# Substitutions in a minibinder against a Strongyloidea glutaredoxin

The starting design is a helical minibinder of 90 residues directed at glutaredoxin from Strongyloidea. Modelling gives it no reliable position on the target. All structures and effects described here are model-based predictions, and none has been tested in the laboratory.

Target sequence: MVKSGDVVVFMKGTQQEPMCGFSRNVKLVLDFHNVKFNDYNVLEDAELREGIKVYSEWPTIPQVYVKGEFVGGCDIMVQMHKDGEISDFFDSKGIPNKYGEKK

Starting design: SLNFPPGMTPAEKILVIQKSKAETFMRALHRAKRKLENDPNMPKFDRKTIKRQAFVAIRDVRDIKREYFPDKYEDTLKILKRFRKFLKEQ

Co-folded model of the target and the binder:
Amino acid sequence: MVKSGDVVVFMKGTQQEPMCGFSRNVKLVLDFHNVKFNDYNVLEDAELREGIKVYSEWPTIPQVYVKGEFVGGCDIMVQMHKDGEISDFFDSKGIPNKYGEKK
Amino acid sequence: SLNFPPGMTPAEKILVIQKSKAETFMRALHRAKRKLENDPNMPKFDRKTIKRQAFVAIRDVRDIKREYFPDKYEDTLKILKRFRKFLKEQ
Repeated sequence: MVKSGDVVVFMKGTQQEPMCGFSRNVKLVLDFHNVKFNDYNVLEDAELREGIKVYSEWPTIPQVYVKGEFVGGCDIMVQMHKDGEISDFFDSKGIPNKYGEKK
Repeated sequence: SLNFPPGMTPAEKILVIQKSKAETFMRALHRAKRKLENDPNMPKFDRKTIKRQAFVAIRDVRDIKREYFPDKYEDTLKILKRFRKFLKEQ
């Protein structure tokens, strides 16, 4: 369920054992910023794998949801990280992160 | 939804899959355009997120058409150019 937590990631494998490079890179970006997330392994559930693509209307895995809204996959998360925008994005959503503005 | 009639070759299945994928990305582009047009007060980070999604979709449609549907590639580039122009103005 995309609303099981503030940040939800549908991925190949788990955050403990990512099973593709794209899913691993999403985990690495979120871990770098100390963003807690719930993960769902689409390799264990073919109906989930196809259902989440229909739900988001986005055809690839991984998929990141923040506050129930689809944000993007690996390319978008890596792009936000390279642009230095991860902290400001999660701050704008009220989600704790390592470099957030909580002072 | 994807249906594979009996007797379809693996190569033909790949083309069906890639066509469906490109169509889904094209729908995402049209959706992104509507969201950006319909909400002039959209928060800055939400706007940037939608733009990033749209640019990824543009790239992936281009790459799919170039590799799997080269006879439609030039027409596709014309369409994608209009989307890129719109997005740069946002």

## The binder's N-terminal loop and first two helices

For the F25->V variant, the interface is predicted to bind worse than that of the starting design. A small branched side chain replaces an aromatic ring in helix 1. Neither version docks reliably, so contacts cannot explain the difference.

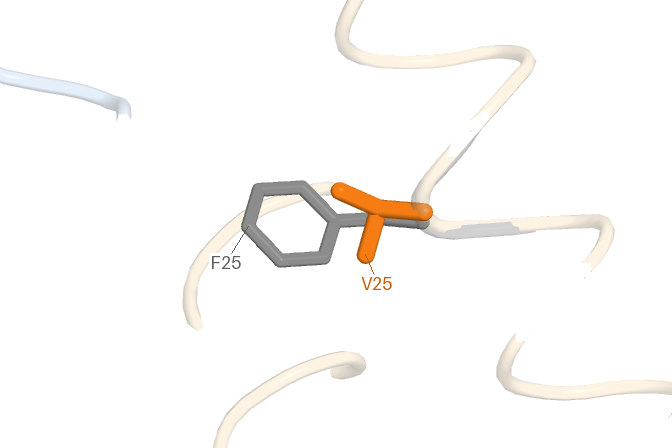
F25->V with the old binder laid onto the new pose; the old side chain is gray and the new one orange, and target residues, blue in close-ups, are too distant to appear. Dashes in these pictures mark polar contacts in a single prediction; the discussion ignores those that don't recur across predictions.

The R52->K/V56->P variant's predicted affinity decreases. Lysine preserves the positive charge, whereas proline lacks a backbone hydrogen-bond donor and could distort helix 2. That explanation is tentative, since the substitutions come together and the placement remains uncertain.

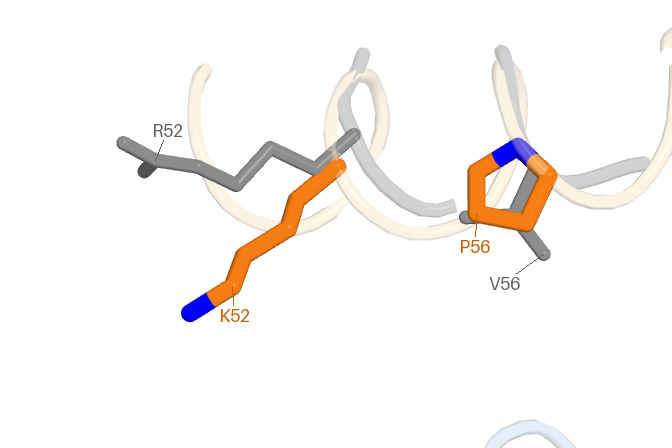
R52->K/V56->P with the old binder laid onto the new pose and no target residue near enough to draw.

With L2->S in place, the binder is expected to roughly match the starting design, which is retained. The small polar serine lies in the N-terminal loop and makes no lasting contact with the target.

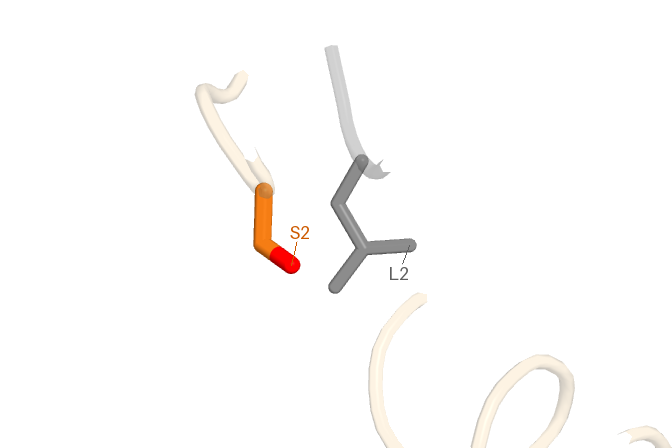
L2->S, with no target residue within drawing range.

The next candidate is F25->W/F45->S/Q53->A, and predicted binding worsens. It enlarges the ring in helix 1 while removing an aromatic group and an amide from helix 2. No dependable binding mode emerges to show which change matters.

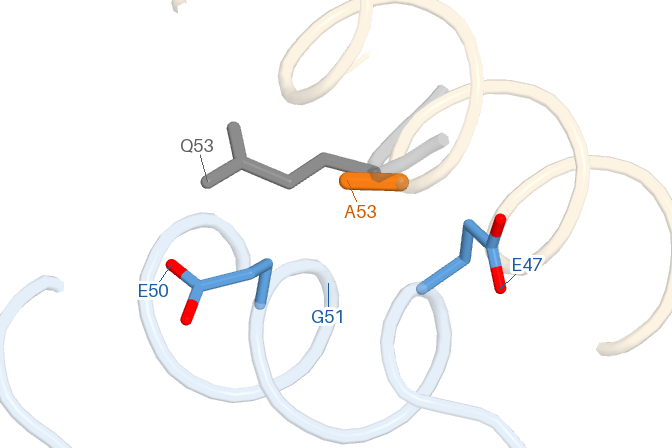
Q53->A near target E47, E50 and G51, with the old binder laid onto the new pose.

For F25->W alone, the modelled interface binds about as well as the starting one, and the substitution is not adopted. Docking is still unresolved. Tryptophan thus seems tolerated, which points to the helix 2 changes as the likelier source of the preceding loss.

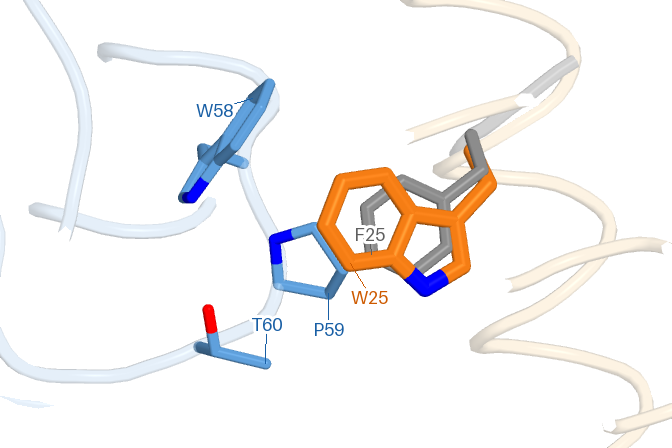
F25->W beside target W58, P59 and T60.

The T24->L/F45->V variant's predicted affinity increases greatly, and it becomes the best design so far. The binder now takes a defined position, with L24 of helix 1 against target P59 and V45 of helix 2 against target F89 and S92. Leucine offers the proline ring more nonpolar surface than threonine does, and valine may fit where phenylalanine was too bulky. Their separate contributions are unknown.

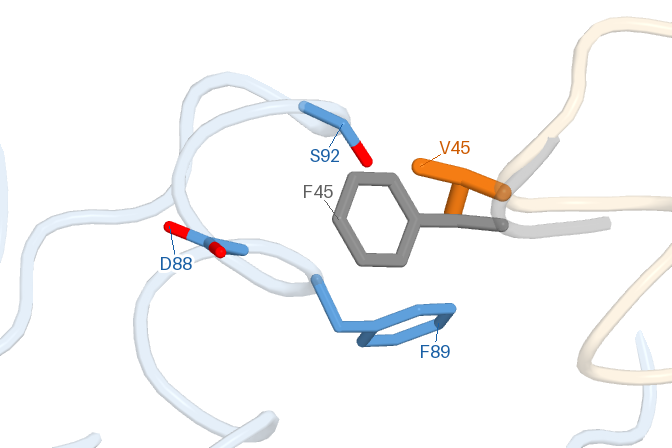
F45->V beside target D88, F89 and S92.

## Helices 1 and 2 along the target surface

With A28->G in place, the binder is predicted to outbind the best design so far, and the glycine is carried forward. A28 rested against target W58, whereas G28 only grazes target E57. Binder L24 gains contact with target K53 and E57, while binder K48 loses its packing against target E85. Although glycine usually destabilizes helices, removing the methyl group may let helix 1 settle closer to the target.

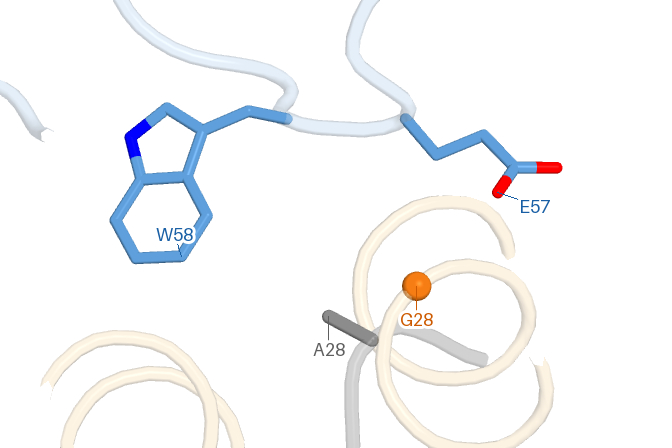
A28->G beside target E57 and W58.

Turning to F25->V/R52->L/R59->F, computed binding worsens sharply and the defined placement disappears. Binder F25 lay against target W58 and P59, R52 touched target M80 and formed a salt bridge with E85, and R59 paired with target D75. Nonpolar replacements cannot complement these carboxylates, and valine covers less surface than phenylalanine. Any of these losses could contribute.

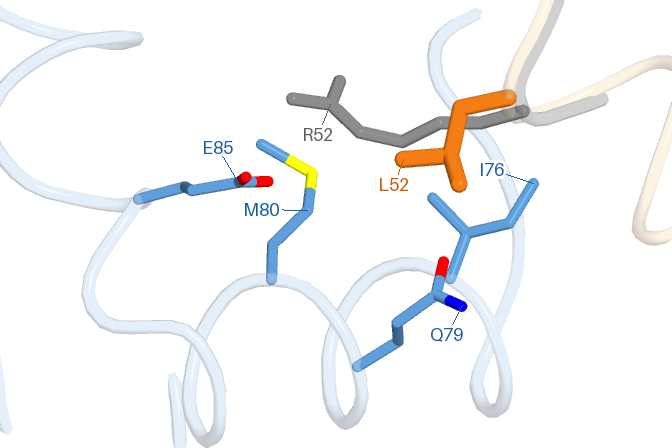
R52->L near target I76, Q79, M80 and E85, with the variant laid onto the earlier design's pose.

For the L24->M/R27->F/R59->Q variant, the interface is predicted to bind far worse, with no settled orientation. Binder L24 had nestled against target K53, E57 and P59, and R27 had brushed target E57. Methionine is more flexible than leucine, phenylalanine offers no charge to an acidic neighbor, and glutamine cannot sustain the salt bridge to target D75. Binder R59 is lost in both this candidate and the previous one, though never alone.

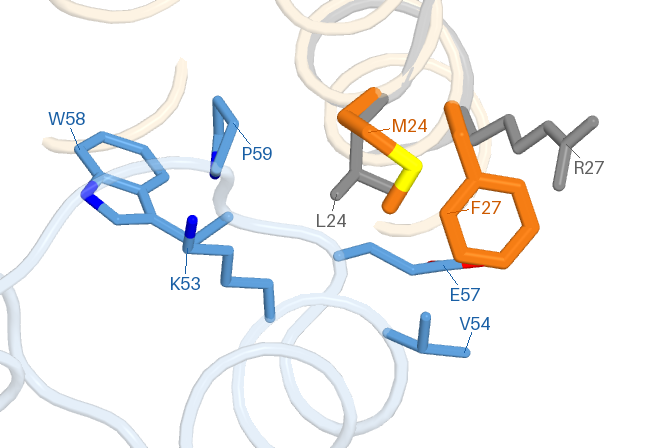
L24->M/R27->F near target K53, V54, E57, W58 and P59, with the variant laid onto the earlier design's pose.

The V45->S/K48->N variant's expected affinity decreases steeply, and its docking becomes unreliable. Binder V45 supplied nonpolar contact with target F89 and S92, while K48 formed a salt bridge with target E85. Two short, neutral polar side chains probably serve this mixed hydrophobic and acidic patch poorly.

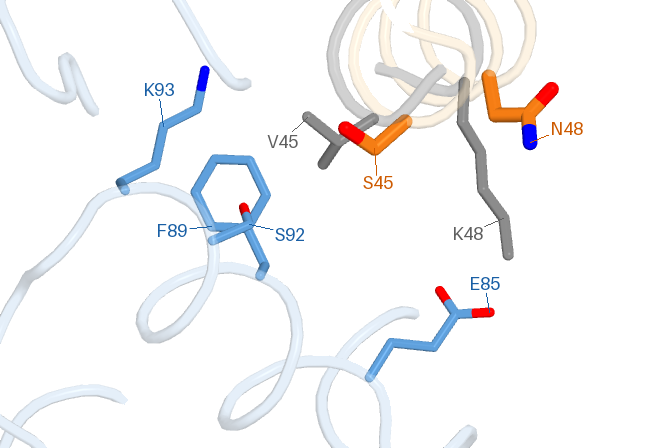
V45->S/K48->N near target E85, F89, S92 and K93, with the variant laid onto the earlier design's pose.

With K21->L/T49->F/V56->F in place, the binder is predicted to fall far below the best design so far. K21 previously touched target P59, T49 met target V71, and V56 sat against target W58 and I76. The candidate cannot be placed with confidence. Its new rings may crowd sites that held compact branched residues, although the lysine substitution could also matter.

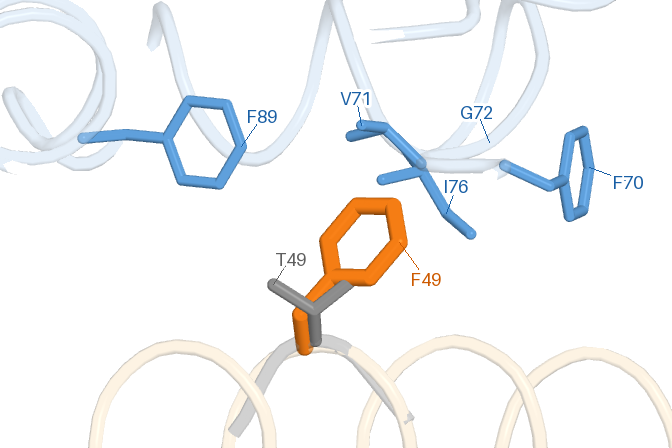
T49->F near target F70, V71, G72, I76 and F89, with the variant laid onto the earlier design's pose.

For L24->Q/R31->Y/K48->H, modelled binding worsens greatly and no clear pose remains. Binder R31 had lain along target E57, forming a salt bridge with it and a hydrogen bond to the backbone of target Y55. Tyrosine cannot reproduce that ion pair, and the mostly neutral histidine is a poor stand-in for lysine opposite target E85. Glutamine also brings a polar amide to where leucine met target P59.

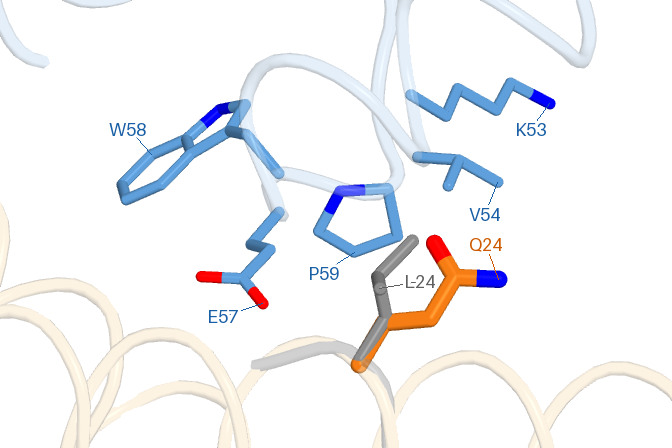
L24->Q near target K53, V54, E57, W58 and P59, with the variant laid onto the earlier design's pose.

## The helical faces and their periphery

For the L2->S/F25->W/T49->I variant, the interface is predicted to bind better, and all three substitutions are carried forward. Binder S2 makes no steady contact, and W25 meets target W58 and P59 as phenylalanine did. I49 retains the contact with target V71 and also reaches M80 and F89, a hydrophobic group well suited to isoleucine. It is a plausible source of the gain, but is not examined alone.

Elsewhere, binder L24 reaches target V54, K48 again rests against target E85, and R52 hydrogen-bonds to target Q79. Binder Q53 loses its side-on packing with target V71, and binder D60 no longer lies close to the like-charged target D75.

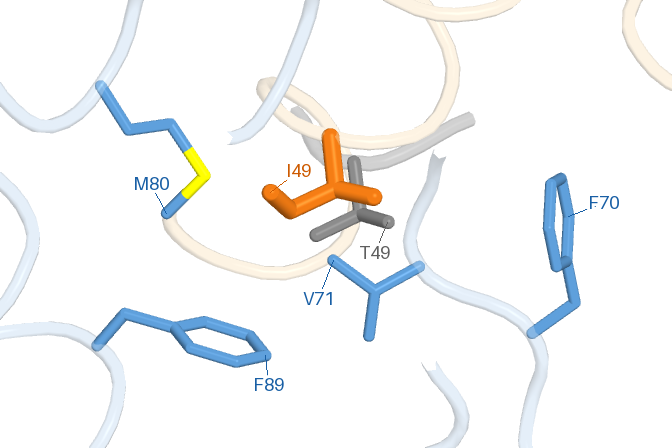
T49->I beside target F70, V71, M80 and F89.

The L24->T/I49->H variant's predicted affinity decreases greatly, although it keeps a defined pose. Binder T24 touches target E57, W58 and P59 but gives up K53 and V54. H49 still meets target V71 and F89 and gains a hydrogen bond to the V71 backbone, yet loses M80. Binder Q53 also loses contact with target F70 and I76, including its hydrogen bond to the F70 backbone. The new polar bond apparently cannot offset these losses.

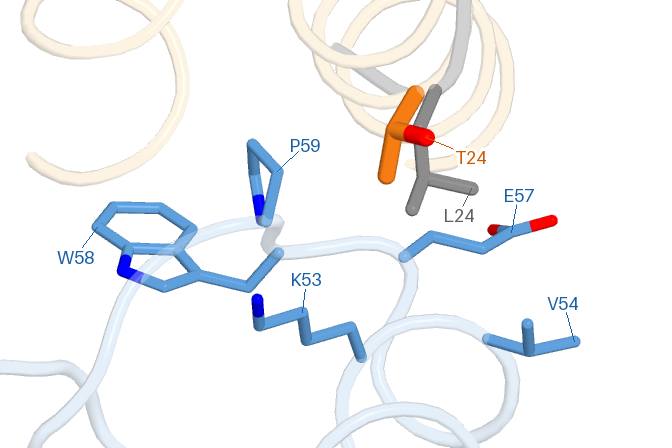
L24->T beside target K53, V54, E57, W58 and P59.

With F55->R/F83->Y in place, the binder is expected to perform about as well as the best design so far, and neither substitution is kept. These positions, in helices 2 and 3, make no persistent target contact before or after, which probably explains why an added charge and a hydroxyl matter so little.

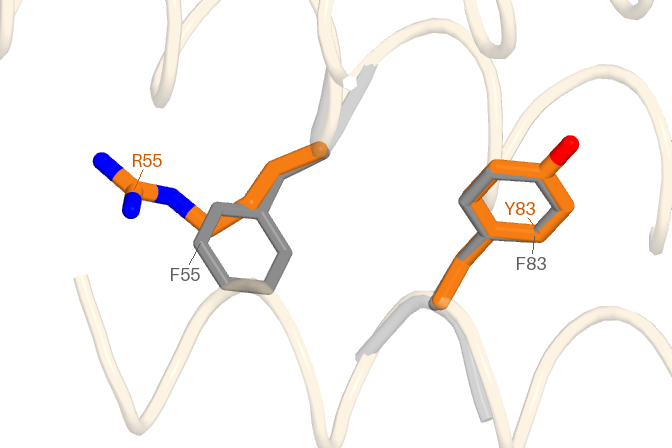
F55->R/F83->Y, with no target residue close enough to show.

For R31->N/R52->Y/Q53->I, predicted binding worsens sharply and the placement becomes uncertain. Binder R31 paired with target E57. R52 lay across target I76, Q79 and M80, hydrogen-bonding to Q79 and forming salt bridges with D83 and E85. Q53 touched target W58, F70 and I76 and hydrogen-bonded to the backbone of F70 and V71. The replacements carry no positive charge, and isoleucine's side chain cannot form hydrogen bonds, so much of this polar network is presumably forfeited.

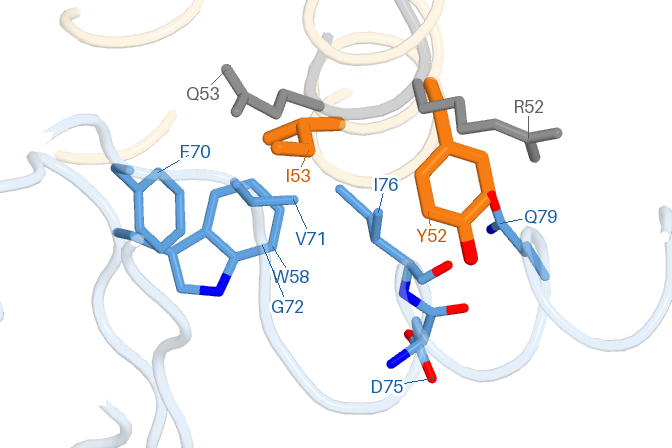
R52->Y/Q53->I near target W58, F70, V71, G72, D75, I76 and Q79, with the variant laid onto the earlier design's pose.

## The interface as a whole

The best design overall carries L2->S/T24->L/F25->W/A28->G/F45->V/T49->I. It has a confidently modelled interface and is predicted to bind far better than the starting design.

Final design: SSNFPPGMTPAEKILVIQKSKAELWMRGLHRAKRKLENDPNMPKVDRKIIKRQAFVAIRDVRDIKREYFPDKYEDTLKILKRFRKFLKEQ

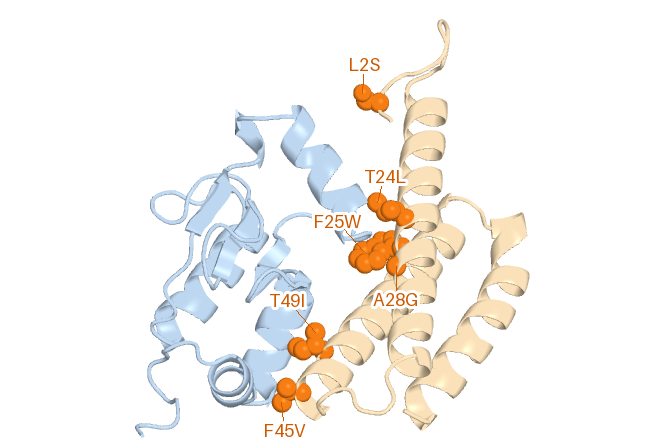
The final complex, with the target pale blue, the binder pale orange and side chains that differ from the start as orange spheres.

The predictions favor a binder that covers the target's E57–P59 loop with helix 1, using leucine at position 24, an aromatic residue at 25 and glycine at 28, flanked by K21 and R27. On helix 2, they favor modestly sized hydrophobic residues: isoleucine at 49 against target V71, M80 and F89, and valine at 56 against target W58 and I76. Valine at 45 arrives with the large predicted gain, although it is not among the final contacts. Glutamine at 53 supplies hydrogen bonds to the target's F70–V71 backbone.

Around this core, the models favor long basic side chains facing the target's acids: binder R31 opposite E57, K48 opposite E85, R52 opposite D83 and E85, and R59 opposite D75. Binder D46 provides the reverse pairing with target K93. The predictions argue against removing those positive charges, making positions 24 or 45 polar, placing rings at 49 or 56, or putting proline in helix 2. Because these changes come in combinations, the overall pattern is better supported than any single preference.